Designing a minibinder for replication protein RepA

Our target is replication protein RepA from the Asgard group.

Target sequence: MSEEKDFRRRLPAKLVKVREITANTQNPVRIIGIVVQAKPGIALVQDVMDEPNKHKSIQVQVEGTLNVDEKYLLIGDVVERSSADGKELMLAVSIAHNVNTLDVKLYKEALDLQAEVESKLNG

Starting binder: SAFDLLLKLLKKLLKYPSDDENAEREELKEDIEKAEEKGDKILLIKVAVKVVIALLEHADDMSKEEAKELDKELNEFFKVFMKFIKEILKKQ

This is the structural model for those sequences.
């Protein structure tokens, strides 16, 4: 009995800049940021992939406690939470990977060059 | 050559563990073999980005030591990748 191979594709987490996140952002998302404040279960993370004068921070919900001043790749869903003043956006993190050893500037440059190739070669 | 070095690094990167049988991982391996067979530089660039994304999305399945080593290997990979892309762009 022969079988056709069925492939199921997972939606890849899109690398986004924190300043681009809206209530309509397609989940899941990936950000790379530095932890500026941390408590058990929650942290404030500043985007390190954006331009220095435009980067923003976002609160994240995460299992455990992230290390302040360290860089993380965070994957999760953008969620809205109600507060007294309305709604705020947070990232509900499912994957947190410490990337202090990763050269994030080099990674960003590589992605920018890859996008340039795709734009010019339409391939 | 930069093409051959990139292929070697990609094959090495794909040896890192994944927590599931992953159709995406198998598709990536097939695309690497096709790029190698045909010398297809554009396919190799597309596959390389997908490999990096797949590895980073599954880094939680690694020990902390494996994840740090992955980051170091990715840093070396990015240097070769940038050189390869710049060579392609220069010829265009």
């Amino acid at each position: 009995m022969s079988e056709e191979k069925d492939f199921r594709r997972r939606l890849p987490a899109k690398l986004v800049k924190v300043r681009e996140i809206t209530a309509n952002t397609q989940n899941p998302v990936r950000i790379i940021g530095i932890v500026v404040q941390a408590k058990p279960g929650i942290a404030l993370v500043q985007d390190v992939m954006d331009e220095p004068n435009k980067h923003k921070s976002i609160q994240v919900q995460v299992e455990g406690t992230l290390n302040v001043d360290e860089k993380y790749l965070l994957i999760g869903d953008v969620v809205e939470r109600s507060s007294a003043d309305g709604k705020e956006l947070m990232l509900a993190v499912s994957i947190a990977h410490n990337v202090n050893t990763l050269d994030v500037k080099l990674y960003k440059e590589a992605l920018d060059l890859q996008a340039e190739v795709e734009s010019k070669l339409n391939g | 050559s930069a093409f051959d070095l990139l292929l070697k690094l990609l094959k090495k990167l794909l040896k890192y563990p994944s927590d599931d049988e992953n159709a995406e991982r198998e598709e990536l391996k097939e695309d690497i073999e096709k790029a190698e067979e045909k010398g297809d530089k554009i396919l190799l660039i597309k596959v390389a980005v997908k490999v990096v994304i797949a590895l980073l999305e599954h880094a939680d399945d690694m020990s902390k030591e494996e994840a740090k080593e992955l980051d170091k290997e990715l840093n070396e990979f990015f240097k070769v990748f940038m050189k390869f892309i710049k060579e392609i762009l220069k010829k265009q």

Every structure here, and every effect of a sequence change, is a computational prediction rather than a measurement.

1. After K46->Y + L74->V, the binder is predicted to bind about as before. K46 hydrogen-bonds to the backbone of target G123, whereas the tyrosine rests against target E118. At binder position 74, the smaller valine still reaches target L102. The pair seems tolerated but offers no clear gain, so the starting design remains our best so far, the incumbent.

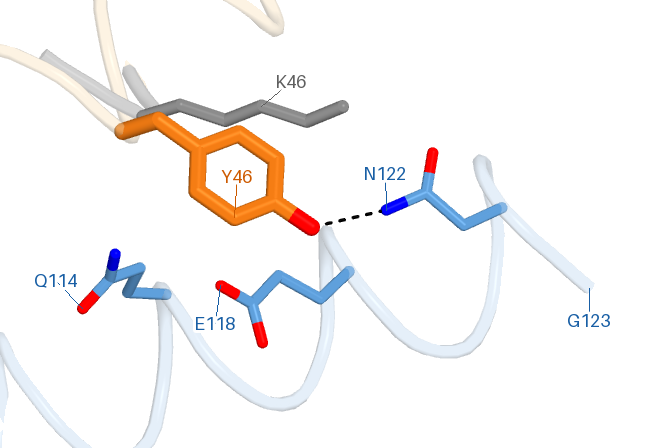
K46->Y near target E118 and G123, with the old side chain in gray, the new one in orange and target residues in blue. Throughout, dashed lines are the polar contacts of just the one model drawn; the description keeps to bonds found in a majority of the models.

2. The I53->D variant's predicted engagement with the target intensifies. In the binder's third helix, I53 only grazes target R30. Aspartate forms a salt bridge with that arginine and also touches target P12. A negative charge probably suits this positive neighbor better than a hydrocarbon does, and the variant becomes the incumbent.

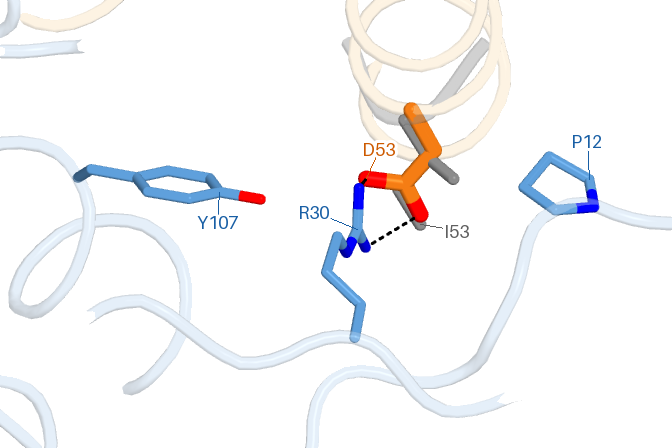
I53->D with target P12, R30 and Y107.

3. Following D71->S, the complex shows impaired binding in the model. D71, in the binder's fourth helix, hydrogen-bonds to target H97 and touches target T101 and L102. Serine keeps only L102, and the binder shifts on the target. Although polar, it may be too short to preserve the bond, so we keep the incumbent.

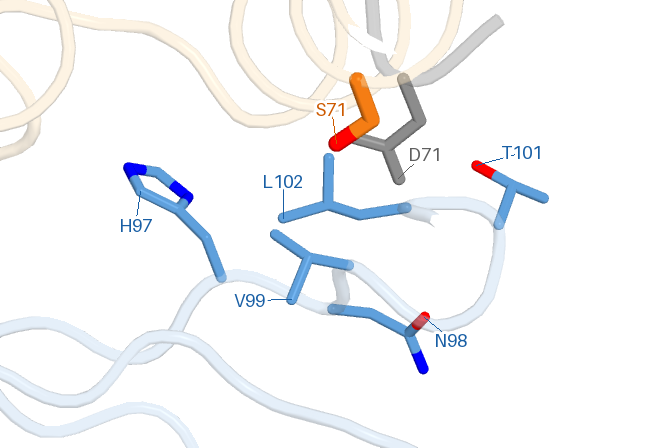
D71->S with target H97, T101 and L102.

4. After E57->K, the binder is expected to bind far more loosely. E57, in the third helix, forms a salt bridge with target R9, hydrogen-bonds to the backbone of target A13, and lies against target P12 and I75. Lysine merely brushes the surface. We have reversed a charge beside an arginine-rich patch, which plausibly turns attraction into repulsion. E57 stays.

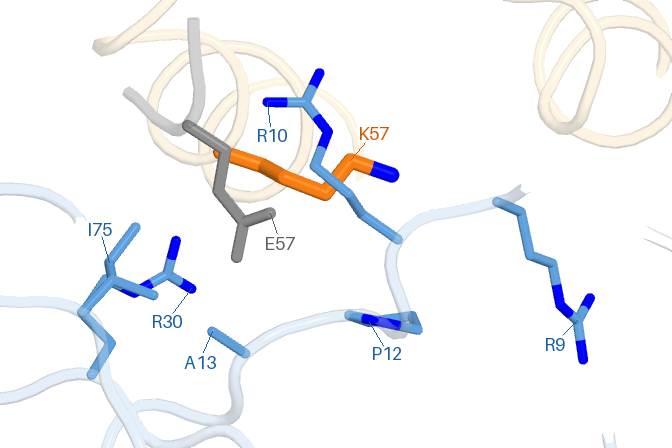
E57->K with target R9, R10, A13 and R30.

5. The I45->F + A59->F variant's computed engagement fades. Binder F45 meets target Q114 and V117, just as isoleucine does. F59 extends alanine's contact with target H97 to L73 and V99, but binder D71 loses its hydrogen bond to H97. The extra bulk may disturb that bond, though we cannot separate the two substitutions. Neither is kept.

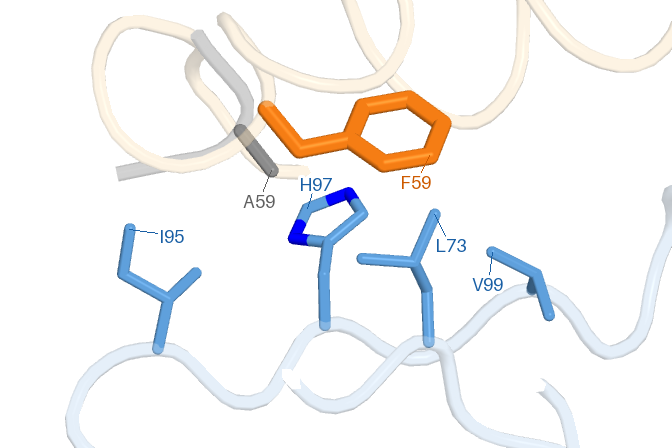
A59->F with target L73, H97 and V99.

6. Following E57->Y, the complex shows weaker predicted binding. Tyrosine finds contacts with target R10 and I95, but gives up the salt bridge to R9 and the backbone bond to A13. Notice that the neutral ring costs less than lysine did. That ordering suggests that losing the acid hurts and reversing its charge hurts more. The incumbent stands.

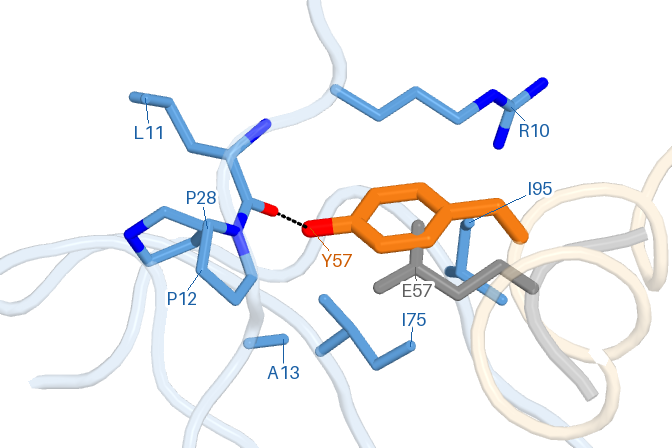
E57->Y with target R10, A13 and I95.

7. After A23->L + F78->D, the binder is predicted to bind far more loosely, and it can no longer be placed reliably on the target. A23, in the second helix, has no lasting target contact. F78, in the fourth, nestles against target L106, Y107 and A110. Putting a charge on that hydrophobic surface is the likelier culprit, although both residues change together. We discard the pair.

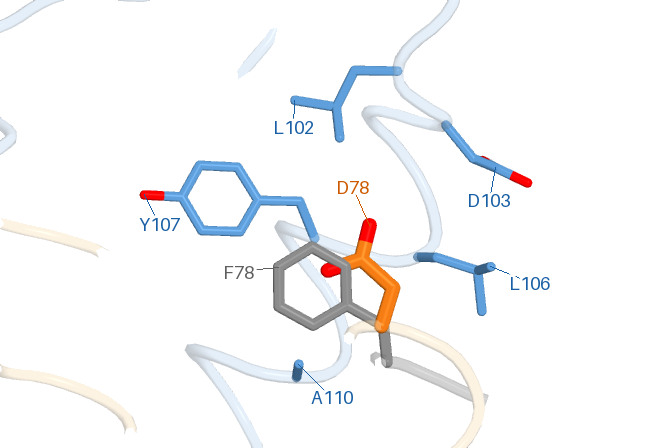
F78->D overlaid on the earlier design's pose, with target L106, Y107 and A110.

8. The K46->R + D71->H variant's modelled engagement strengthens. In the incumbent, K46 hardly reaches target E118, while arginine forms a salt bridge with it. Binder H71 preserves the hydrogen bond to target H97, adds one to T101, and touches V99 as well as L102. Unlike serine, histidine seems to have the reach for this site. Either substitution could be responsible, and both enter the new incumbent.

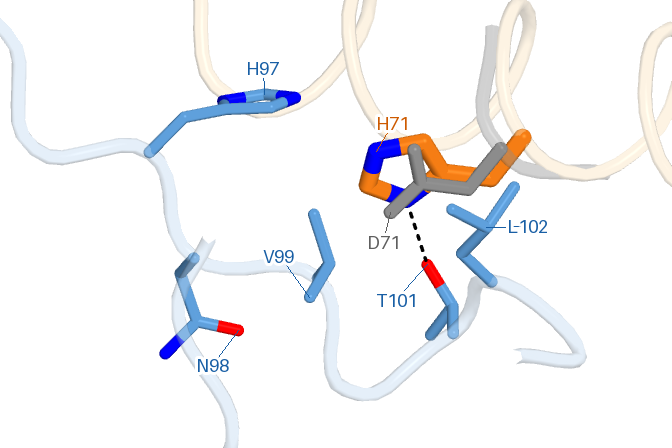
D71->H with target H97, V99, T101 and L102.

9. Following H58->R, the complex shows essentially unchanged binding in the prediction. Neither side chain at this third-helix position makes lasting contact with the target, which probably explains the indifference. Next door, binder E57 trades its contacts with target P12 and A13 for a salt bridge to R10. We stay with the incumbent.

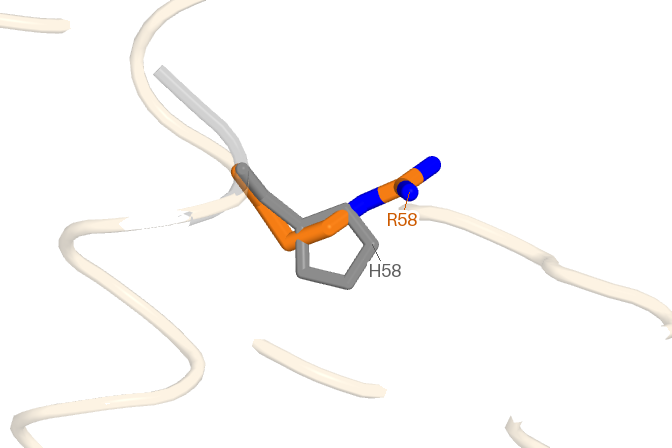
H58->R, with no target residue near enough to be drawn.

10. After I85->Q, the binder is expected to bind tighter. I85, in the fourth helix, lies against L113, Q114 and V117 on the target's last helix. Glutamine keeps L113 and Q114 and adds hydrogen bonding to the backbone at A110 and Q114, while binder I45 picks up V117. An amide seems useful here because it offers both packing and polar bonds. This is our new incumbent.

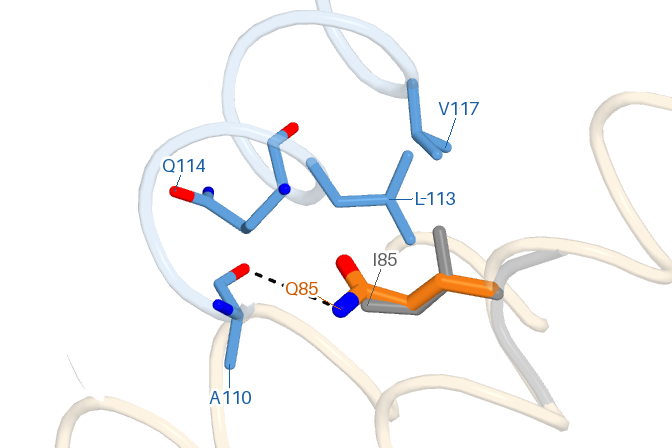
I85->Q with target A110, L113, Q114 and V117.

11. The E27->R + F78->D variant's predicted engagement falls sharply, leaving no trustworthy placement. Binder E27 has no persistent target contact in the incumbent, whereas F78 sits against target L102, L106 and Y107. We have now seen this collapse with two different partner substitutions, which points to the aspartate at 78 without testing it alone. Neither change is kept.

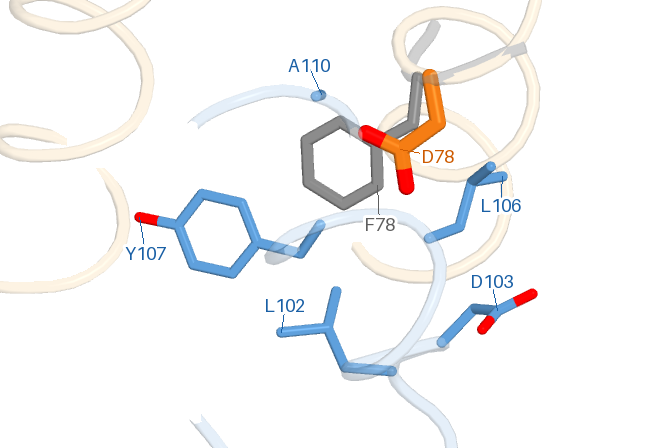
F78->D superimposed on the earlier design's pose, with target L102, L106 and Y107.

12. Following L56->R, the complex shows severely impaired binding in the model. L56, in the third helix, fits against target L73 and Y107. Arginine gains a hydrogen bond to Y107, but loses L73 and brings its positive charge close to target R30. Repulsion and lost hydrophobic packing probably outweigh the new bond, so leucine stays.

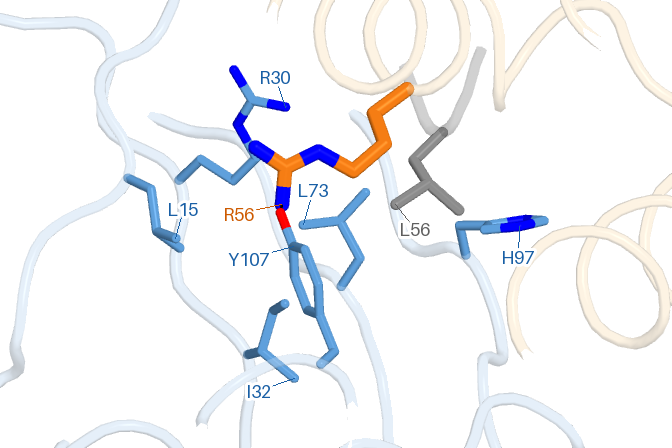
L56->R with target R30, L73 and Y107.

13. After I45->F + F78->W, the binder is predicted to bind more loosely. Binder F45 exchanges target V117 for A110, and W78 exchanges target L102 for A110. Elsewhere, binder V49 loses target Q114 and binder V52 loses target Y107. Larger rings may unsettle the fit, but I45->F also appeared in step 5, so we cannot single out tryptophan. The incumbent stands.

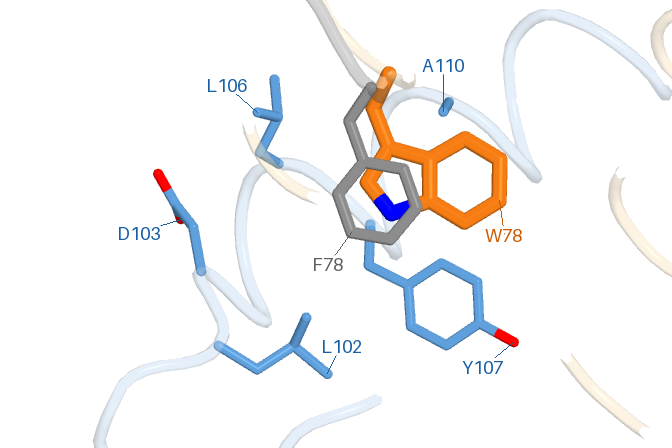
F78->W with target L102, L106, Y107 and A110.

14. The L56->V + F78->Y variant's computed engagement weakens. Binder V56 keeps target L73 but no longer reaches Y107. Binder Y78, like tryptophan, touches target A110 and lets go of L102. Both changes look conservative, yet either could loosen the packing around target Y107, which also loses binder V52. We keep neither.

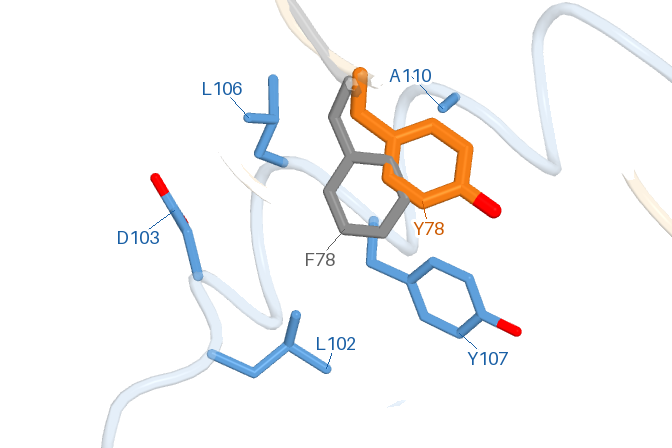
F78->Y with target L102, L106, Y107 and A110.

15. Following L56->Y + K68->L, the complex shows reduced predicted binding. Binder Y56 retains target L73 but swaps Y107 for H97, and binder D53 loses a hydrogen bond to Y107. In the fourth helix, L68 settles against target T101, which lysine only skims. The losses around Y107 may outweigh that gain, though the pairing leaves the cause open. The incumbent is retained.

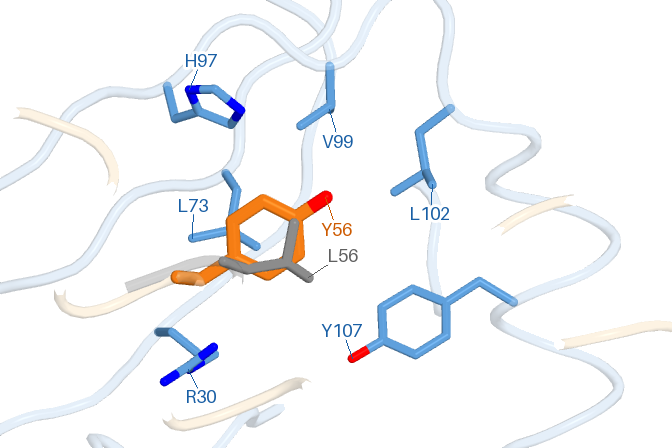
L56->Y with target L73, H97 and Y107.

16. After I88->Y + Q92->L, the binder is expected to bind much as before. Near the binder's C-terminus, Y88 touches target V117 where isoleucine touches L121, and L92 keeps glutamine's contacts with target K120 and L121. This edge of the interface appears tolerant, and the incumbent is unchanged.

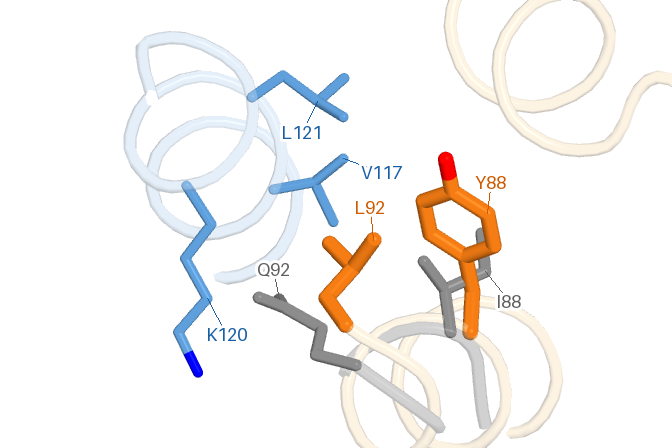
I88->Y + Q92->L with target V117, K120 and L121.

Our best design is therefore the one from step 10, carrying K46->R + I53->D + D71->H + I85->Q. It is predicted to bind far better than the starting design, and its interface is modelled with confidence.

Final binder: SAFDLLLKLLKKLLKYPSDDENAEREELKEDIEKAEEKGDKILLIRVAVKVVDALLEHADDMSKEEAKELHKELNEFFKVFMKFQKEILKKQ

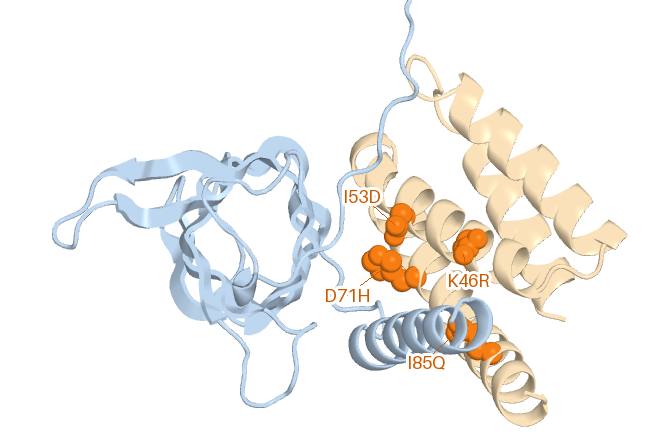
The whole final complex, with the target pale blue, the binder pale orange and side chains that differ from the start as orange spheres.

So what does this target want? The predictions favor a binder whose third and fourth helices combine matched charges with snug hydrophobic packing. Acids at binder positions 53 and 57 suit the target's arginine-rich patch, and both pair with target R30 in the final model. Leucine at 56 covers target L73 and Y107, while phenylalanine at 78 covers target L102, L106 and Y107.

Around that core, the predictions favor polar side chains with enough reach. Glutamine at binder position 85 bonds to the backbone of the target's last helix. Histidine at 71 bonds to target H97 and T101, and arginine at 46 pairs with target E118, though those two were only tested together.

The predictions argue against positive charge at binder positions 56 and 57, tyrosine at 57, serine at 71 and, very probably, an acid at 78. Larger aromatic residues at 45, 56, 59 and 78 also appear in weaker designs, but always alongside another substitution, so treat that warning as tentative.